# Shaping a minibinder against a DUF1525 protein

The surface covered by this binder was a long, mostly helical stretch of a DUF1525 domain-containing protein from Enterobacterales. Aromatic and aliphatic side chains ran along it, with polar groups beside them and a short loop at one end. The binder laid two helices over that surface.

Target sequence: MKLLKLLIPLLVLSTQSVASTTIYTDSNTPLLNTKDSQIIYLDAPDIIQKQLFNDLSRDPKQAEQQVKSIIQSEDWQQKQHQITQAYQGVLHAYTLKLAKYPAVVFDDRYVVYGTTDVVLAEKHLTQFLEHQ

Starting 65-residue minibinder: MSEKEKFLSLLEELEKKLDSILEEVANKMGKSEEEASELTSYILKASRKNFRKMIDEIEKKYFGD

Predicted structure:
Amino acid sequence: MKLLKLLIPLLVLSTQSVASTTIYTDSNTPLLNTKDSQIIYLDAPDIIQKQLFNDLSRDPKQAEQQVKSIIQSEDWQQKQHQITQAYQGVLHAYTLKLAKYPAVVFDDRYVVYGTTDVVLAEKHLTQFLEHQ
Amino acid sequence: MSEKEKFLSLLEELEKKLDSILEEVANKMGKSEEEASELTSYILKASRKNFRKMIDEIEKKYFGD
């Protein structure tokens, strides 16, 4: 009588949400210990719009032609995409009901205000979770 | 139409294009008609404020206003 030893490795593929860490800030706030976090600049729409027109001629007629060229070009599709992404970040912060920035947000759920430092923010989160 | 009026009209055309794009974004992000309307109102107000600031800077730089 042969005893067949069948070892079936049970692979439990747990569908875990990808952990996310996002820093909401402006371009004027220094960054510290950002790790692999996504960074959303809430002033990005303003910056991109100012950059569109940084190099306009001082001659109003030439400046008009430069603006026409910008809005009628393939480059405008790229700029529209950049502006749209920047405003999506602003809207996302609004949907999270962020009261202020800078803020470090973990998993779109836990918020640490007053810093861009993810290492410091992780300390605060750990302390908060330990007191639940 | 003056050179100033032509230039400002072009910037207003750009603003209208941006408004249309942002309305679409807000509608897609809203989880209800009420939230989509709220997000649309919020983002258009923010965008128009940025655009008015930019227009004022351009007018001052090129036309002395």

All structures and binding outcomes here were computed, not measured. In each trial a script made changes to the best binder so far, called the parent.

Trial 1. Binding with Y42F was predicted to hold. Removing the hydroxyl from this ring on the binder's second helix preserved its contact with target Y94 and added one with V90. The extra nonpolar contact brought no clear benefit, and the starting design remained the parent.

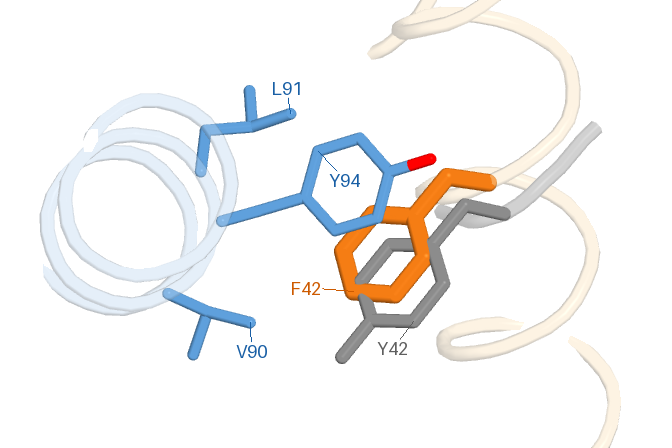
Y42F beside target V90, L91 and Y94, with the old side chain gray, the new one orange and target residues blue. Throughout, dashed lines are the polar contacts of just the one model drawn; some don't hold up in repeat predictions, and the text doesn't count them.

Trial 2. Changes: K6R, L14Y and Y42F. Predicted effect on the binder's hold: tighter. On the first helix, R6 formed a salt bridge with target E64. Y14 kept the leucine's contacts with target F53 and W76, reached I83 and hydrogen-bonded to Q49, suiting a greasy site with a polar edge. Since Y42F alone had been neutral, the other two probably mattered more. All three were carried forward.

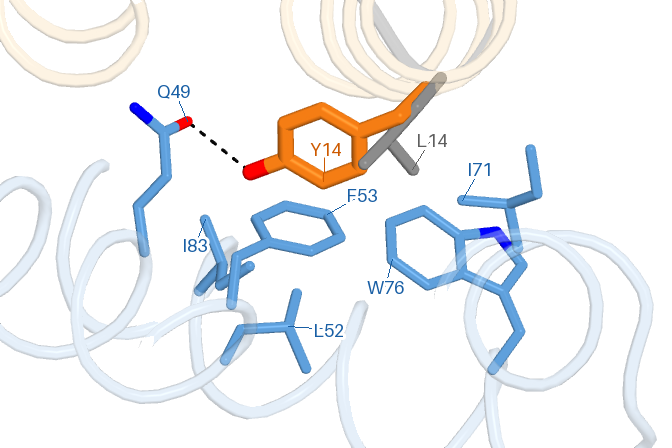
L14Y among target Q49, F53, W76 and I83.

Trial 3. Variant I58L behaved, in prediction, like the parent. The isoleucine had only grazed target F53, and the leucine only grazed target L56. Neither contributed much directly, contacts elsewhere came and went, and the change was not kept.

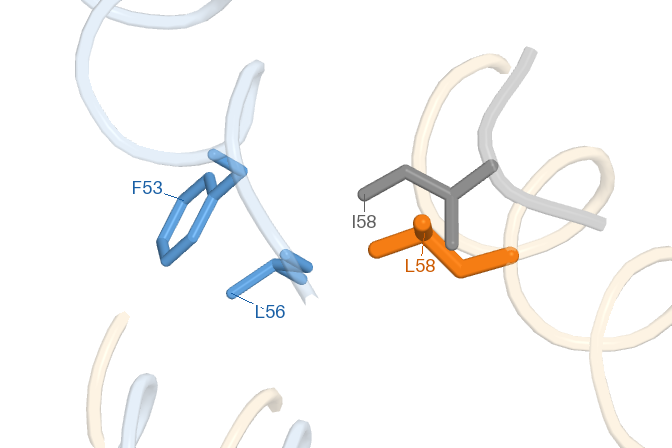
I58L near target F53 and L56.

Trial 4. Think of E3V, L22F and N50Y as a large downgrade to predicted binding. Each added packing: V3 against target P60, F22 against target I83, and Y50 against target P45, D46 and Y87. However, the hydrogen bonds from binder N50 to target Q49 and Y87 disappeared. Two bulky rings may have fitted poorly, but no single change could be blamed.

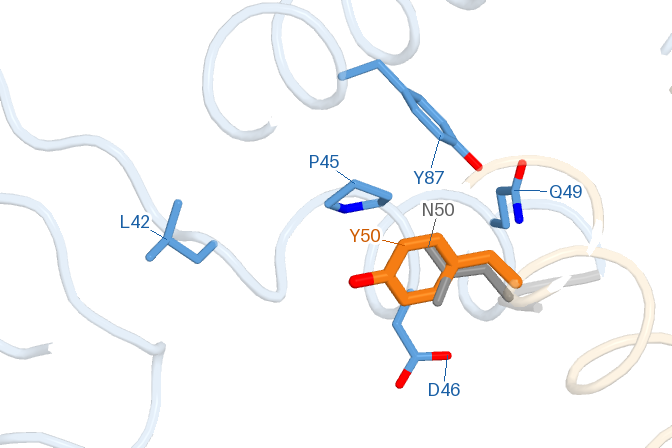
N50Y beside target P45, D46, Q49 and Y87.

Trial 5. The outcome of E3I, Y14L and Y62D was a large predicted loss of binding. I3 picked up target E64, but L14 retained only target W76 from the tyrosine's partners. Binder Y62 had rested on the target's L56–R58 loop and hydrogen-bonded to its backbone, whereas aspartate made no lasting contact. Removing both rings probably cost the binder two anchors.

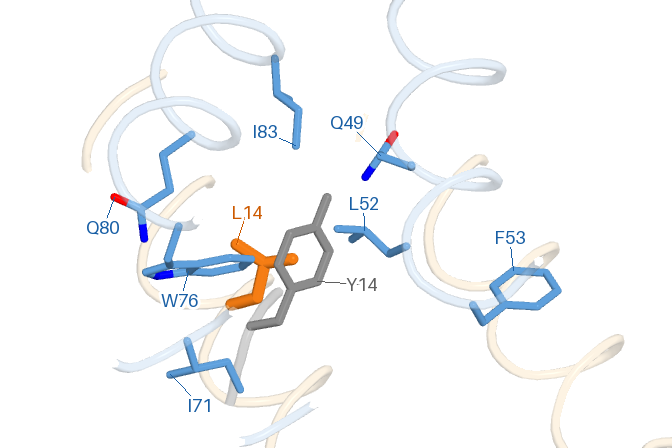
Y14L among target Q49, F53, W76 and I83.

Trial 6. Binding with V25A, E38D and K61R was expected to stay level. A25 largely let go of target Q88, and R61 lost the lysine's backbone hydrogen bond to target R58. The shorter D38 kept its hydrogen bond to target Y94 but gave up a salt bridge with K97. These losses seemed tolerable, perhaps offset by new packing from binder Y62, and the parent stayed.

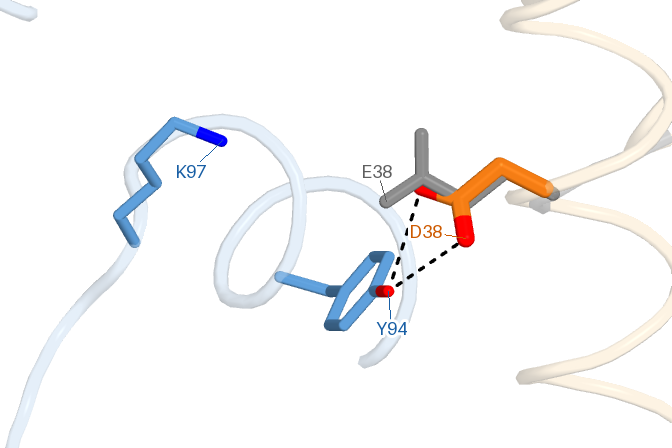
E38D beside target Y94 and K97.

Trial 7. Changes: E15T, V25L and K53N. Modelled effect on the binder's hold: neither tighter nor looser. The larger L25 reached target L91 as well as Q88, while N53 gave up a salt bridge with target D46. Binder position 15 had little contact either way. The effects may have been small or may have cancelled, and nothing was kept.

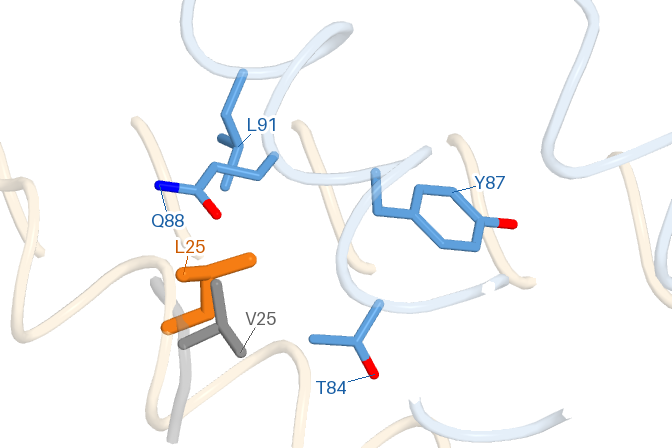
V25L near target T84, Y87, Q88 and L91.

Trial 8. The variant with L11K, Y14V and K53R was predicted to be a badly compromised binder. It could not be placed reliably on the target, so its contacts were unknown. In the parent, L11 had covered target F53 and V67, with Y14 also against F53. Putting a charge into that nonpolar patch while shrinking its neighbour was a plausible cause.

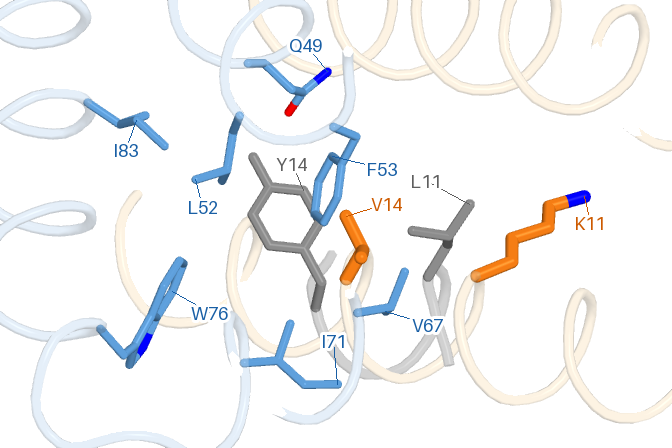
Y14V and L11K laid onto the parent's pose, near target Q49, F53, V67 and W76.

Trial 9. Think of L11M, A26R and F51R as a downgrade to computed binding. Methionine met the same target residues as leucine, F53 and V67, and neither arginine found a firm partner. The binder shifted, gaining contacts with target I71 and Q72 but losing the packing of its V25 against target Q88 and the hydrogen bond from its E38 to target Y94. Which change moved it was unclear.

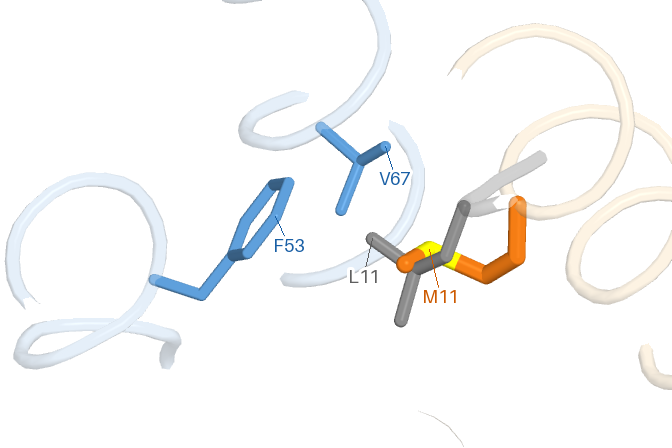
L11M beside target F53 and V67.

Trial 10. The outcome of Y14S, E38I and F42Y was a steep drop in predicted binding. The small S14 touched only target W76, letting go of Q49, F53 and I83. I38 could not hydrogen-bond to target Y94, and Y42 lost target V90. Tyrosine and phenylalanine had been interchangeable at binder position 42 in trial 1, which made the other two changes likelier causes.

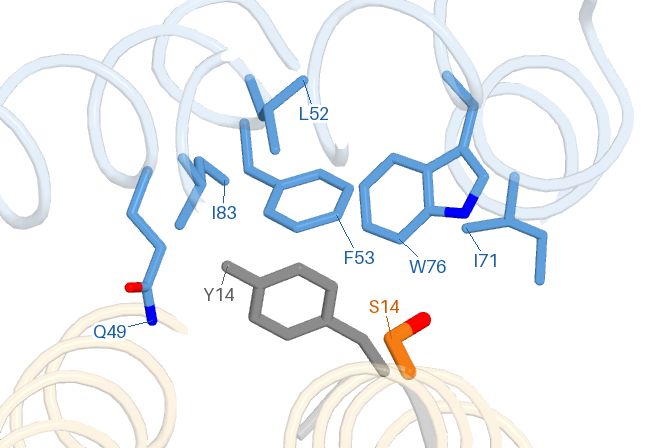
Y14S among target Q49, F53, W76 and I83.

Trial 11. Binding with K53A held steady in the prediction. The binder's lysine had formed a salt bridge with target D46 but also sat near the positive charge of target K50. Alanine removed attraction and repulsion together, which may explain why the bridge was dispensable. The parent was retained.

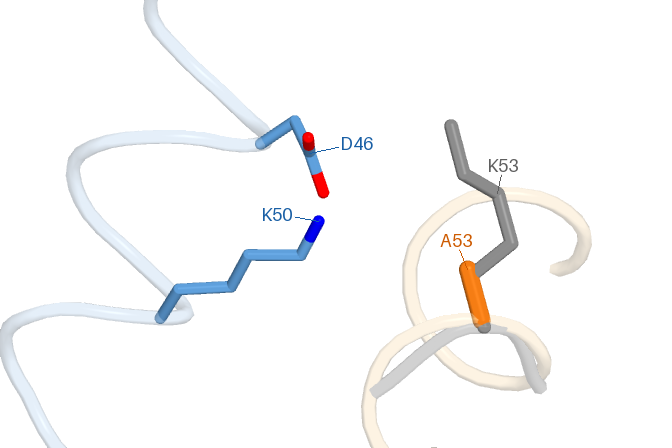
K53A near target D46 and K50.

Trial 12. Change: I43L. Predicted effect on the binder's grip: tighter. Both side chains lay against target Y87 and L91, so the local contacts did not explain the gain. Farther away, binder E13 gained a hydrogen bond to target Q72, and binder K17 settled against target I71 and W76, though some other packing was lost. Leucine's different branching may have let the helices seat better. The change was carried forward.

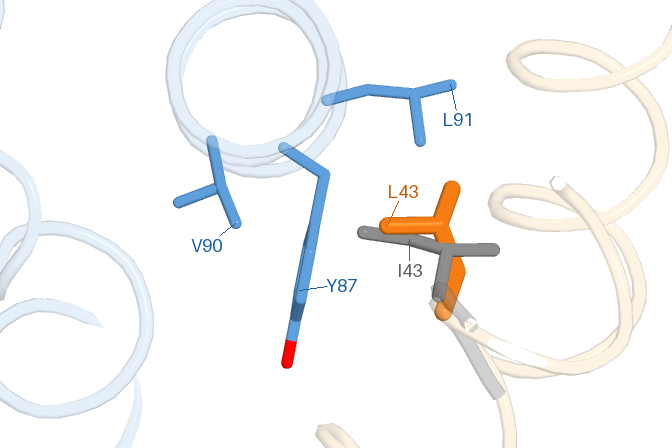
I43L beside target Y87, V90 and L91.

Trial 13. The variant carrying L10E, I21L and M54Q was modelled as a much weaker binder. E10 lost target I71 and brought a negative charge close to target E64. Q54 left the ring of target F53, and L21 traded target I83 and T84 for W76. Making two nonpolar contact residues polar was probably costly, though the change at position 21 may have contributed.

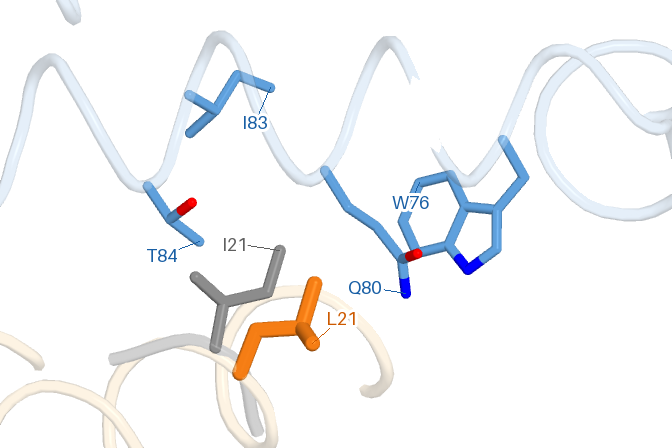
I21L near target W76, Q80, I83 and T84.

Trial 14. Think of E13T, L43F and K61Y as a major setback for expected binding. F43 left target Y87 for V90 and Y94 while keeping L91, and its binder neighbour F42 lost target V90 and L91, suggesting that the two rings competed for room. T13 also dropped the hydrogen bond to target Q72. New packing of Y61 against target R58 did not compensate.

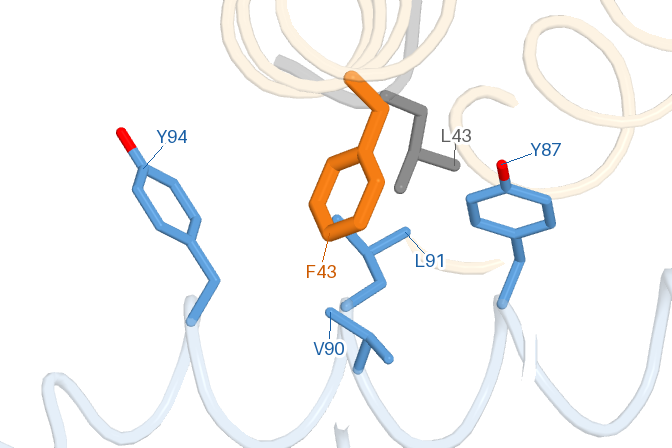
L43F among target Y87, V90, L91 and Y94.

Trial 15. The outcome of L43H, F51H and Y62M was a large loss of modelled binding. The more polar H43 kept target Y87 but lost L91. M62 still lay along the target loop, without the tyrosine's hydrogen bond to the backbone of target S57. Binder position 51 hardly met the target before or after, so the other two changes were more suspect.

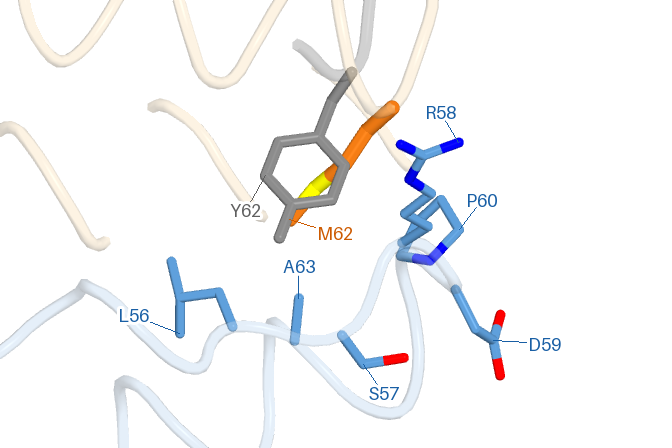
Y62M beside target L56, S57, R58, P60 and A63.

Trial 16. Binding with R6K, F51Y and K61M was computed to stay about the same. K6 lost the arginine's salt bridge with target E64, while binder positions 51 and 61 remained marginal. That suggested the bridge was not essential, and pointed toward L14Y as the main contributor in trial 2. None of these changes was kept.

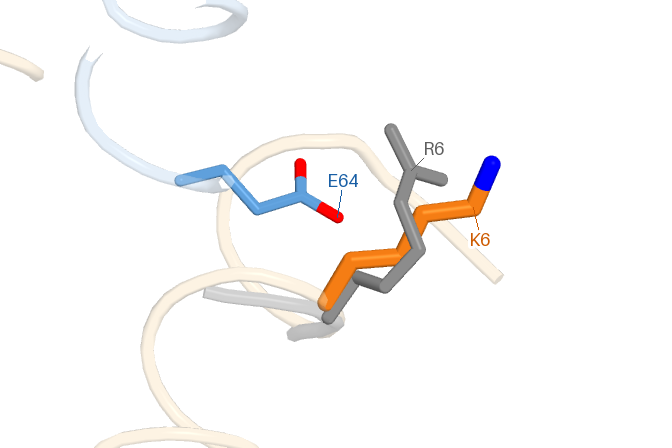
R6K beside target E64.

Trial 17. Changes: F7L, L22A and N50L. Expected effect on the binder's hold: tighter. L7 kept target A63 and V67 while releasing E64. A22 still touched target Y87, and binder I21 and V25 now reached that ring too, perhaps because alanine left room. L50 added packing against target P45 and D46 and preserved the backbone hydrogen bond to Q49. Their separate shares were unknown, and all three were kept.

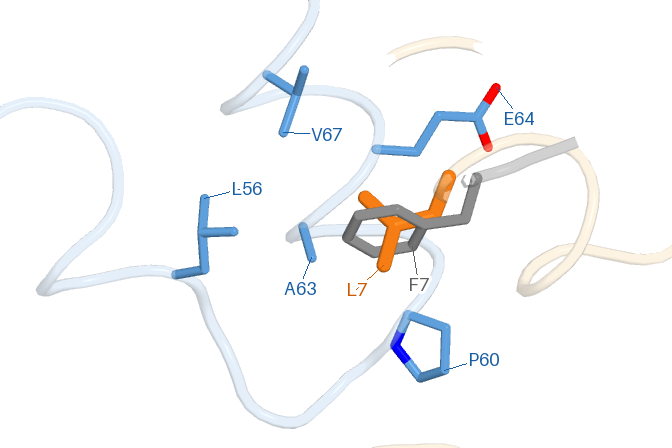
F7L near target A63, E64 and V67.

That last variant was the best overall, with a confidently modelled interface and far better predicted binding than the start. It carried K6R, F7L, L14Y, L22A, Y42F, I43L and N50L.

Final sequence: MSEKERLLSLLEEYEKKLDSIAEEVANKMGKSEEEASELTSFLLKASRKLFRKMIDEIEKKYFGD

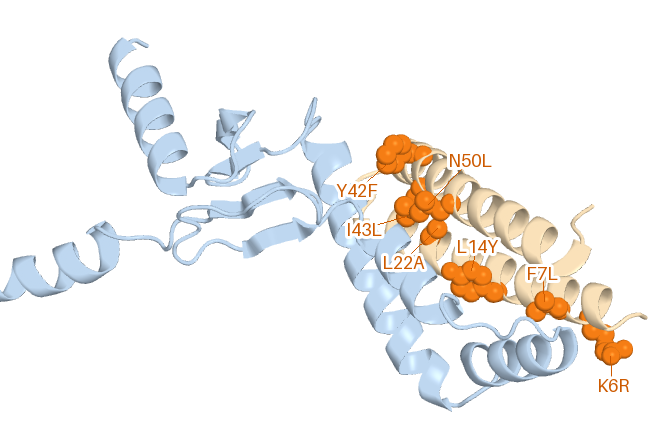
The final complex, with the target pale blue, the binder pale orange and side chains that differ from the start as orange spheres.

What did this target want from a binder? The predictions favored nonpolar cover over target F53, V67, I71 and W76, supplied by binder leucines at 7, 10 and 11, methionine at 54 and tyrosine at 14. That tyrosine combined broad packing with a hydrogen bond to target Q49. Every variant that shrank it fared far worse, although each carried other changes too.

Around target Y87, L91 and Y94, the predictions favored mostly aliphatic side chains of modest size, including binder I21, A22, V25, L39 and L43, flanked by a ring at 42 and an acidic hydrogen-bond partner at 38. Leucine at 43 was the only gain traced to a single change. Leucine also appeared to suit binder position 50, while tyrosine at 62 both covered the target loop and bonded to its backbone.

The changes to avoid, all inferred from combinations, were charges at binder positions 10 and 11, a polar residue at 54, rings at 22, 43 or 50, and loss of the tyrosine at 14 or 62. Salt bridges from binder positions 6, 38 and 53 could each be lost with little predicted effect, so well-fitted packing appeared to matter more than charge pairing.